Researcher: The target is an anti-sigma factor antagonist from Chlamydiota: MGVGLRIELEEVEQRVILRIDGRIDAASAPILDRKINSLIDEQHTHLILDFTRTDYLSSAGMRVLLSAIKKLKPQKGGVVLFGASEEVLEVIRMAGFDKIFRIYSSEKEALQHQSPSK

The starting nanobody, numbered sequentially along its chain, is: QVQLVESGGGVVQTGDSLMLSCTVSGHTSSIEATGWFRQTPRKQREFVAAIIVLVDFAIYGNSVKGRFTVSRDNAKNMVYLRMNSLKPEDTAVYFCAVKLDLTGNIAGPEEWNYWGQGTQVTVSS

Computed backbone of the complex, before any changes:
Amino acid sequence: MGVGLRIELEEVEQRVILRIDGRIDAASAPILDRKINSLIDEQHTHLILDFTRTDYLSSAGMRVLLSAIKKLKPQKGGVVLFGASEEVLEVIRMAGFDKIFRIYSSEKEALQHQSPSK
Amino acid sequence: QVQLVESGGGVVQTGDSLMLSCTVSGHTSSIEATGWFRQTPRKQREFVAAIIVLVDFAIYGNSVKGRFTVSRDNAKNMVYLRMNSLKPEDTAVYFCAVKLDLTGNIAGPEEWNYWGQGTQVTVSS
Repeated sequence: MGVGLRIELEEVEQRVILRIDGRIDAASAPILDRKINSLIDEQHTHLILDFTRTDYLSSAGMRVLLSAIKKLKPQKGGVVLFGASEEVLEVIRMAGFDKIFRIYSSEKEALQHQSPSK
Repeated sequence: QVQLVESGGGVVQTGDSLMLSCTVSGHTSSIEATGWFRQTPRKQREFVAAIIVLVDFAIYGNSVKGRFTVSRDNAKNMVYLRMNSLKPEDTAVYFCAVKLDLTGNIAGPEEWNYWGQGTQVTVSS
């Protein structure tokens, strides 16, 4: 049984969105890591993460996101987040990562920033 | 078990440049960030700059952005702070520090786990 995290992939306008539901903590972060790495192996260079239903983001989760950014940098790819709650946004801002993570308020804005097929 | 030793402090004039160095040794595998704080008498330590190790990304305090550059030499386990366009307000003891966690307030001294002894920088008018 997953430890309070579910991830569903959805194709919208020829882009893949990871829809995250639950907590990203030390126990669940490996689930997100494996899903992200699978997408990178399938040559997705621009990852879009839907944080609308994300309840919590730990240091382990932060590391998963930073690792993805590092892996995608040589391919000029990246990670985009949208829909994060004010609580999750505060965790990111306090850590100083708000300029490392490209963060949008809505799915529409996130899709406008990403090219199809990536 | 992380040791930090700063060097490079001194007395300089307004407008000068100076580079500080920090040697990082010991159990370095858990380090998530390296950085610099500064402190004047009767004030709390002020965040100057940090590098997030995994992504080699620099974060700066507002008072030094555009003038200071933090960098690393991973092969030598060194962290540097290049300070340009120095002002009398930059006069302080500068501390090198390391952070073992990616959460918490980057600018909060209490979030940083190991500290050097500090090196004095004095900027004359």

Modeller: All structures and outcomes here are computed predictions, with no binding measurements behind them.

Researcher: The first trial combines the binder replacements Glu32 to His and Phe57 to Leu. Would dropping it mean missing a better binder?

Modeller: No, predicted binding declines sharply, and the variant has no reliable placement on the target. Glu32 in the CDR1 loop forms a salt bridge with the target's Arg63, and Phe57 in CDR2 rests against the target's Ile100. Histidine lacks the negative charge and leucine offers less surface, so either could be responsible.

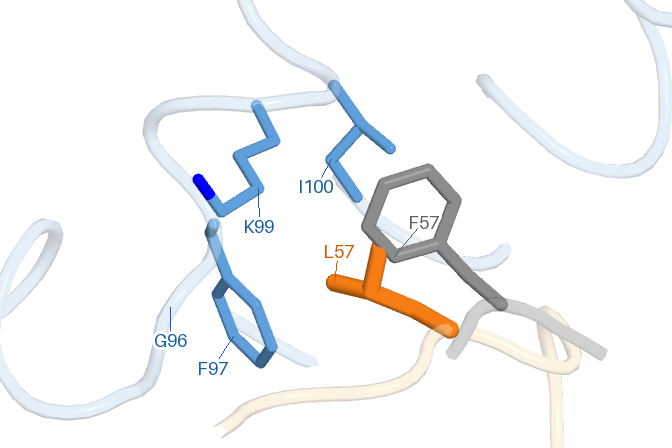
Phe57 to Leu near the target's Gly96, Phe97, Lys99 and Ile100, with the old side chain gray, the new one orange and target residues blue. Throughout, dashed lines are the polar contacts of just the one model drawn; the text counts only contacts that most of the models share.

Researcher: Would swapping the current lead, still the starting design, for the Ile106 to Val variant improve our hit?

Modeller: No, it's predicted to be a lateral change. Either residue at this CDR3 position makes a backbone-to-backbone hydrogen bond with the target's Met94 and touches its Ala95, so the extra carbon seems dispensable. The binder's Thr103 loses contact with the target's Met62, at no evident cost.

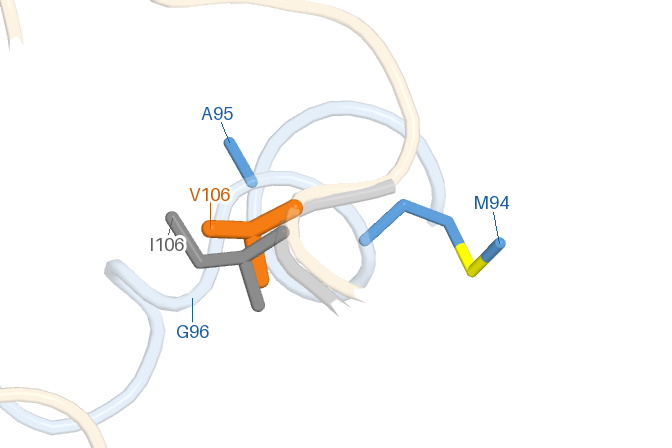
Ile106 to Val beside the target's Met94, Ala95 and Gly96.

Researcher: True or false: Thr103 to Val in CDR3 strengthens binding.

Modeller: False; predicted binding is essentially unchanged. Threonine lies against the target's Ser59 and Met62, while valine, similar in shape but without the hydroxyl, retains only Ser59. The current lead keeps threonine.

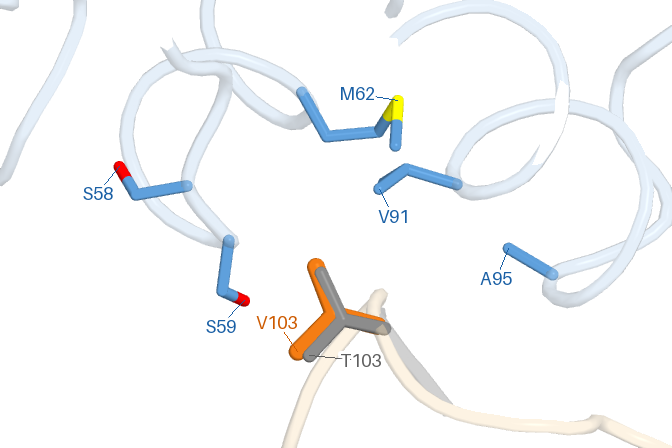
Thr103 to Val among the target's Ser58, Ser59, Met62, Val91 and Ala95.

Researcher: How would Gly108 to Ala change the interaction?

Modeller: It likely wouldn't, according to the prediction. Neither residue at this CDR3 position makes lasting contact with the target, so the added methyl has nothing there to grip. Glycine stays.

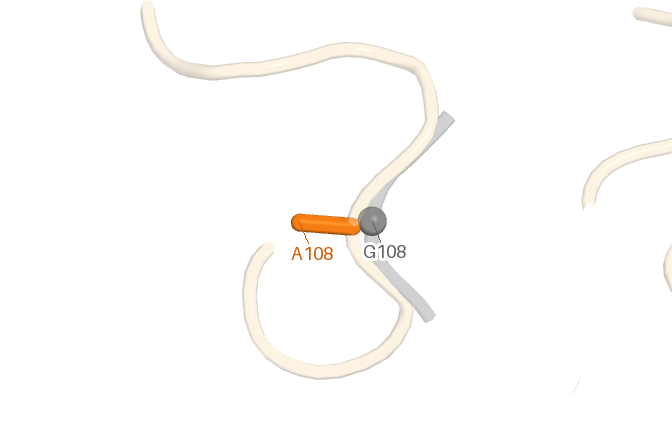
Gly108 to Ala, with no target residue close enough to be drawn.

Researcher: I'm tempted to drop Val55 to Asp from the panel. Would I miss a better binder?

Modeller: No, drop it; modelled binding falls steeply. Val55 in CDR2 sits against Leu66 on a target helix, and with aspartate no dependable complex emerges. A charged group probably pays heavily for giving up water next to that hydrophobic side chain.

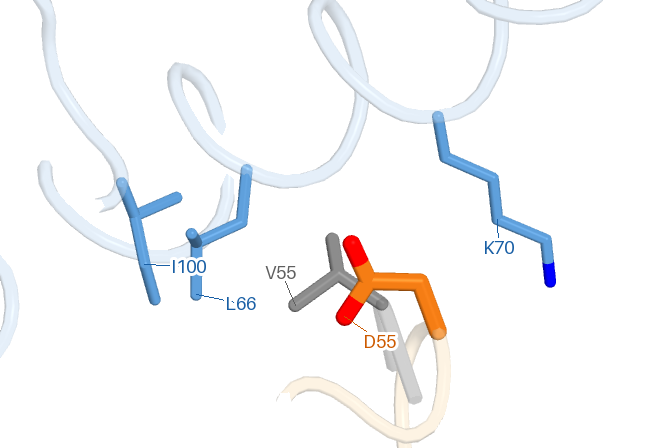
Val55 to Asp, overlaid on the earlier design's pose, near the target's Leu66, Lys70 and Ile100.

Researcher: Would switching to the Ile52 to Val variant improve our hit?

Modeller: Yes, it's a predicted improvement and becomes the current lead. Like isoleucine, valine at this CDR2 position contacts the target's Phe97. The binder's Val55 now reaches the target's Ile100 as well, while Thr103 lets go of the target's Met62. The smaller side chain may let the loop settle more comfortably on the hydrophobic patch.

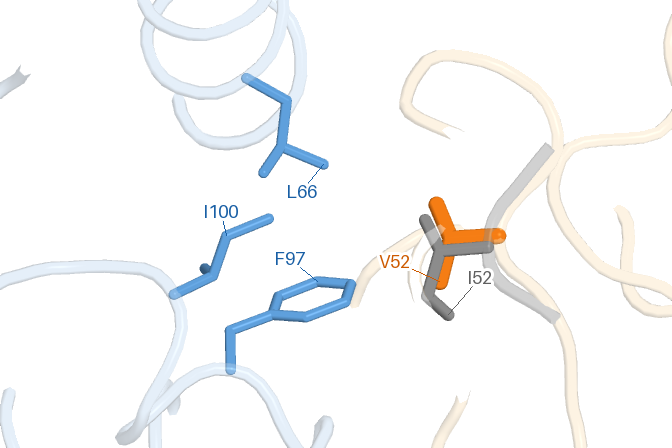
Ile52 to Val near the target's Leu66, Phe97 and Ile100.

Researcher: True or false: Val55 to Phe strengthens binding.

Modeller: False; binding is predicted to be far weaker, with no convincing bound arrangement. Valine here touches the target's Leu66 and Ile100, and a ring may be too bulky for that space. Taken with the aspartate result, this suggests the position needs something both nonpolar and compact.

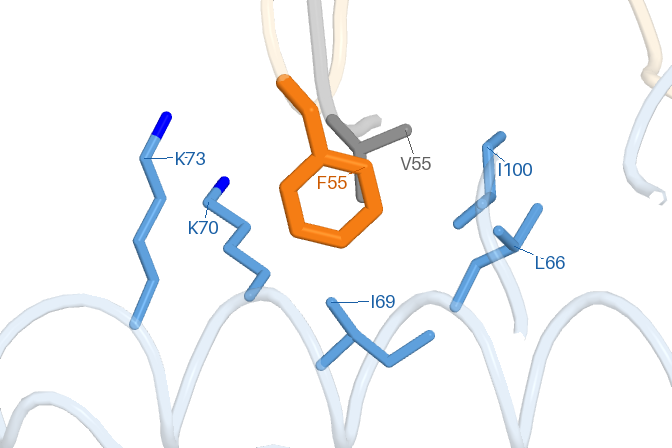
Val55 to Phe near the target's Leu66, Ile69, Lys70, Lys73 and Ile100.

Researcher: How would Gly104 to Asp in CDR3 change the interaction?

Modeller: It would greatly weaken it, as modelled. Glycine only grazes the target's Met94 and Ala95. Aspartate gains a backbone-to-backbone hydrogen bond with Ala95, but the binder's Leu54, Val55 and Leu102 lose the target's Arg63, Ile100 and Met62, respectively. Accommodating a side chain here may shift the binder, costing more than the new bond repays.

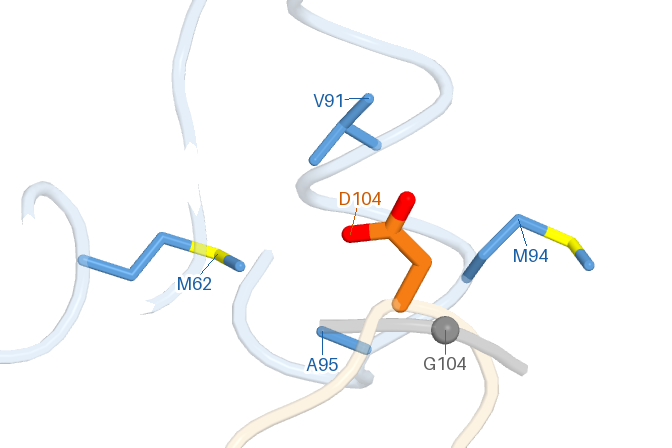
Gly104 to Asp among the target's Met62, Val91, Met94 and Ala95.

Researcher: Would leaving out Phe57 to Ala mean missing a better binder?

Modeller: No, predicted binding declines. In the current lead the ring spans the target's Phe97, Lys99 and Ile100, whereas alanine reaches only Ile100. The binder's Leu102 also loses its backbone hydrogen bond to the target's Ser59 and its contacts with Met62 and Leu66. The large ring therefore seems to help seat the wider interface.

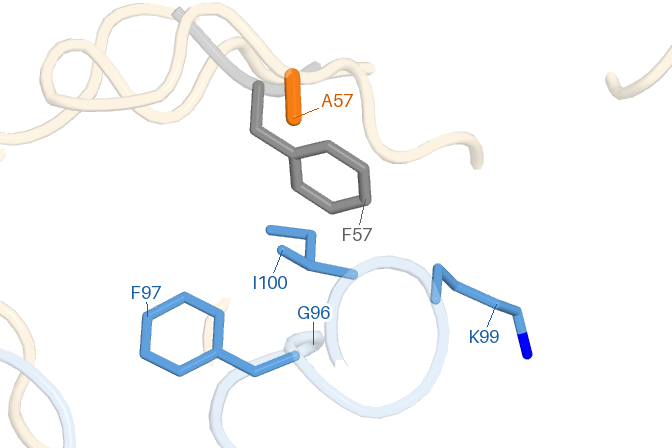
Phe57 to Ala beside the target's Gly96, Phe97, Lys99 and Ile100.

Researcher: Would a variant with both Ile59 to Leu and Leu102 to Gln improve on the current lead?

Modeller: No, it's a major predicted setback, leaving the binding position uncertain. Ile59 in CDR2 lies on the target's Gly96 and Phe97. Leu102 in CDR3 nestles among the target's Ser59, Met62, Arg63, Leu66 and Phe97, and hydrogen-bonds to Ser59 through its backbone. A polar amide in that largely hydrophobic site is a plausible cause, but the replacements can't be separated.

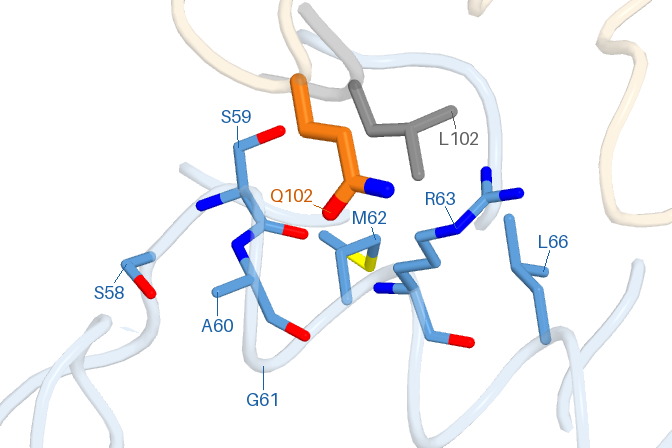
Leu102 to Gln, overlaid on the earlier design's pose, near the target's Ser59, Met62, Arg63 and Leu66.

Researcher: True or false: Leu54 to Arg in CDR2 strengthens binding.

Modeller: False; computed binding gets much weaker, and no trustworthy pose remains. Leucine lies along a target helix, touching Arg63, Leu66, Ser67 and Lys70. Arginine would bring positive charge close to Arg63 and Lys70, so repulsion and poorer hydrophobic contact are likely reasons.

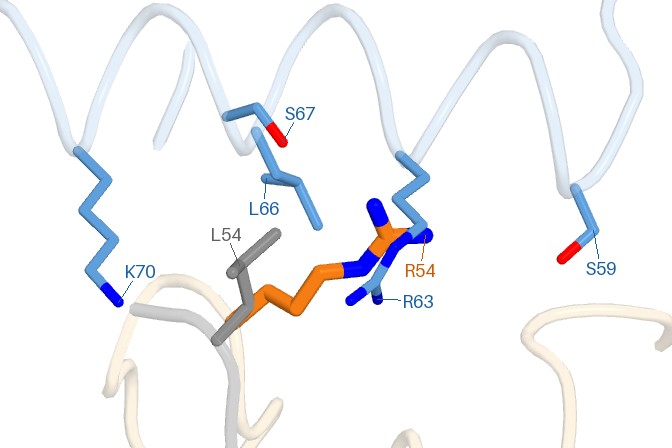
Leu54 to Arg, overlaid on the earlier design's pose, near the target's Arg63, Leu66, Ser67 and Lys70.

Researcher: How would Asn105 to Ser in CDR3 change the interaction?

Modeller: It's expected to weaken it. Asparagine leans on the target's Met94, which the shorter serine hardly reaches. The binder's Leu102 also loses its hydrogen bond to the target's Ser59 and its contact with Met62, and Thr103 leaves the target's Val91. Contact with Met94 may help steady the whole loop.

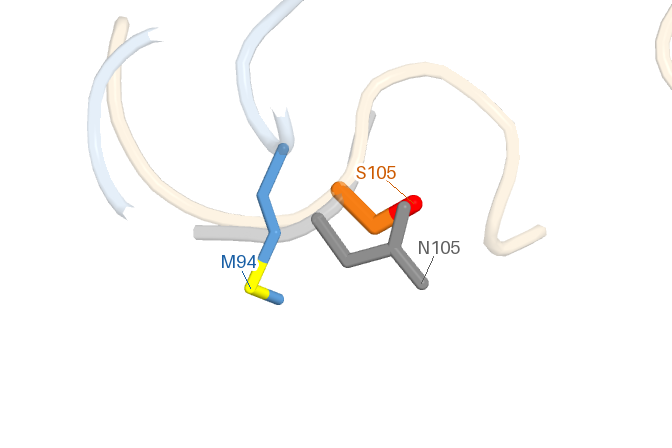
Asn105 to Ser beside the target's Met94.

Researcher: I'm tempted to drop the pairing of Leu102 to Ile and Gly104 to Lys. Would I miss a better binder?

Modeller: No, predicted binding drops a long way. Isoleucine keeps only the target's Phe97, giving up Met62, Arg63, Leu66 and Ser59, hydrogen bond included. Lysine, like glycine, just brushes the target's Met94 and Ala95. The binder's Thr103 trades the target's Val91 for Met62, and Leu54 loses the target's Arg63. Isoleucine's branching near the backbone may fit badly, but aspartate alone was costly at 104, so either replacement could be to blame.

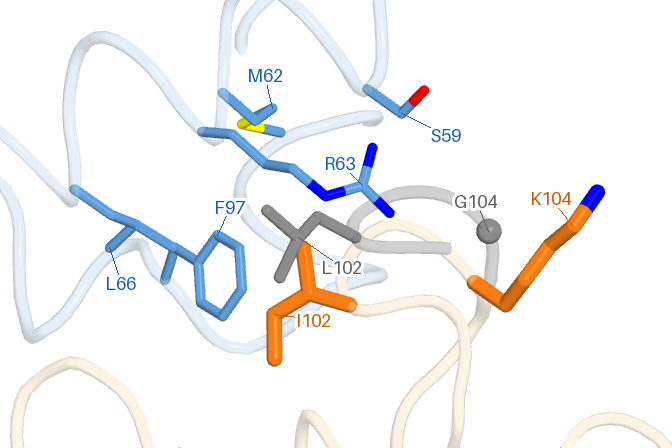
Leu102 to Ile and Gly104 to Lys, with the target's Ser59, Met62, Arg63, Leu66 and Phe97.

Researcher: Would adopting Ala33 to Phe together with Asp101 to Ser improve our hit?

Modeller: Yes, the prediction improves, and both enter the current lead. Ala33 in CDR1 has no stable target contact, whereas phenylalanine reaches the target's Phe97. In CDR3, Asp101 hydrogen-bonds to the target's Ser59, which serine only skims, and in CDR2 Val55 loses the target's Ile100. The new aromatic contact may outweigh those losses, though neither replacement appears alone to confirm it.

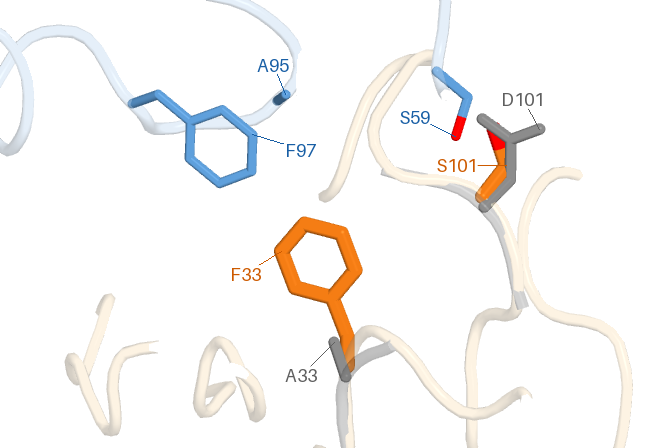
Ala33 to Phe and Asp101 to Ser, with the target's Ser59, Ala95 and Phe97.

Researcher: True or false: Ser101 to Pro strengthens binding.

Modeller: False; modelled binding gets weaker. Serine's faint touch on the target's Ser59 disappears, and the binder's neighbouring Leu102 stops resting against that residue. Proline restricts the backbone and lacks an amide hydrogen, which may disturb the loop just before this central leucine.

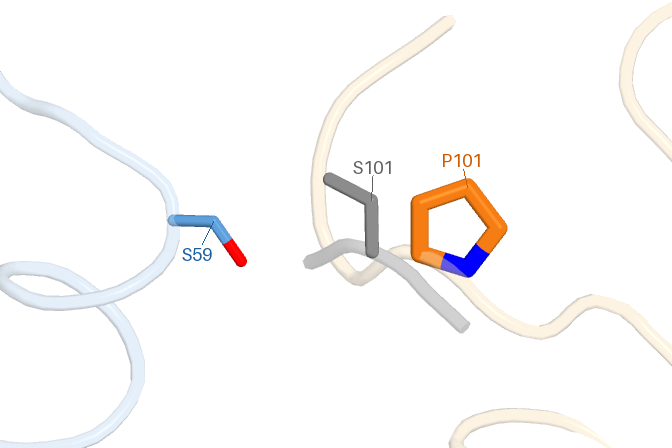
Ser101 to Pro beside the target's Ser59.

Researcher: How would Asn105 to Tyr change the interaction?

Modeller: The prediction suggests it wouldn't. Tyrosine rests on the target's Met94 as asparagine does, and its ring finds no further partner. Given the serine result, reaching Met94 seems to matter more than extra bulk. Asparagine stays.

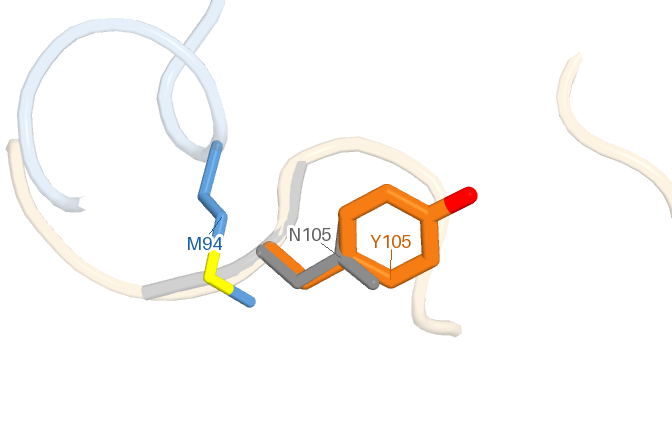
Asn105 to Tyr beside the target's Met94.

Researcher: If I drop Ser101 to Gly, would I miss a better binder?

Modeller: No, it's predicted to bind about the same, so serine stays. Glycine makes no persistent target contact. The binder's Leu102 loses both its hydrogen bond and its packing with the target's Ser59, and Leu54 loses the target's Ser67, while Phe57 gains the target's Lys99. These shifts don't readily explain an even outcome, but they suggest proline's penalty comes from its constrained backbone more than from losing Ser59.

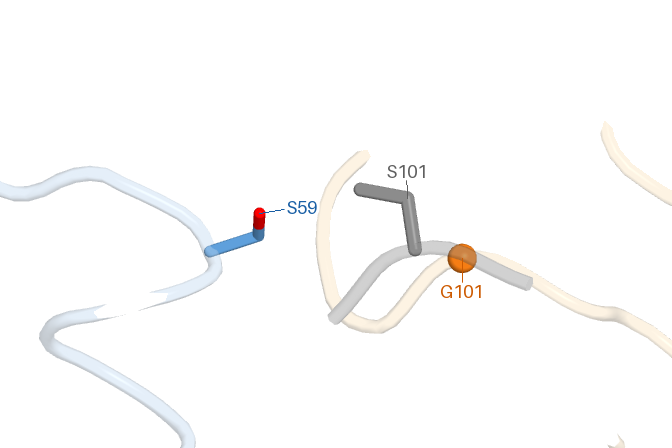
Ser101 to Gly beside the target's Ser59.

Researcher: Would putting Thr103 to Val into the current lead improve our hit?

Modeller: Yes, here it's a predicted improvement, and it's kept. Both residues contact the target's Ser58, Ser59 and Val91, so the contacts alone don't explain the gain. This replacement was neutral in the starting design, where the position touched the target's Ser59 and Met62. With Val91 now a partner, a methyl may suit the site better than a hydroxyl.

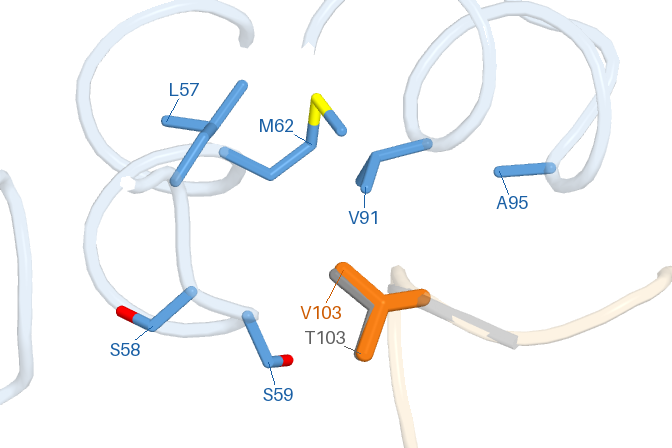
Thr103 to Val among the target's Leu57, Ser58, Ser59, Met62, Val91 and Ala95.

Researcher: Which design comes out best overall?

Modeller: The one carrying Ala33 to Phe, Ile52 to Val, Asp101 to Ser and Thr103 to Val. It is predicted to bind far better than the start, with a confidently modelled interface: QVQLVESGGGVVQTGDSLMLSCTVSGHTSSIEFTGWFRQTPRKQREFVAAIVVLVDFAIYGNSVKGRFTVSRDNAKNMVYLRMNSLKPEDTAVYFCAVKLSLVGNIAGPEEWNYWGQGTQVTVSS

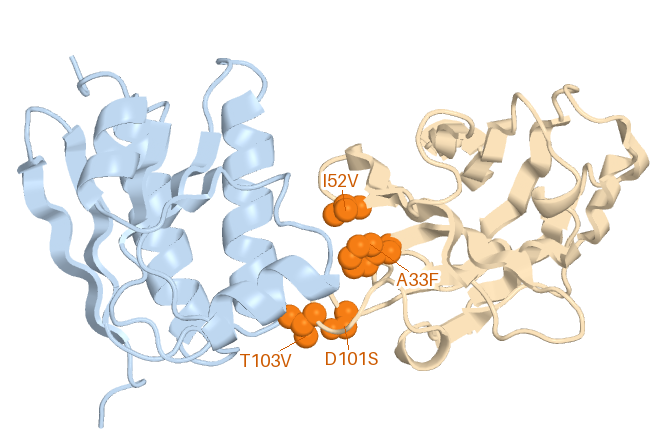
The whole final complex, with the target pale blue, the binder pale orange and side chains that differ from the start as orange spheres.

Researcher: What does this target want from a binder?

Modeller: The predictions favor closely fitted hydrophobic side chains around the target's Met62, Leu66, Phe97 and Ile100. On the binder, that means leucine at 54, compact valines at 52 and 55, and a large ring at 57. Leu102 sits centrally, and Phe33, Ile59 and the Glu32 salt bridge to the target's Arg63 complete this surface, although none of these is assessed alone.

Along the rest of CDR3, they favor valine at 103 when it meets the target's Val91, glycine at 104, and enough length at 105 to reach the target's Met94. Isoleucine or valine serves at 106, whose backbone bonds to that methionine. They disfavor positive charge at 54, negative charge or bulk at 55, aspartate at 104, proline at 101, and trimming 57 to alanine or 105 to serine.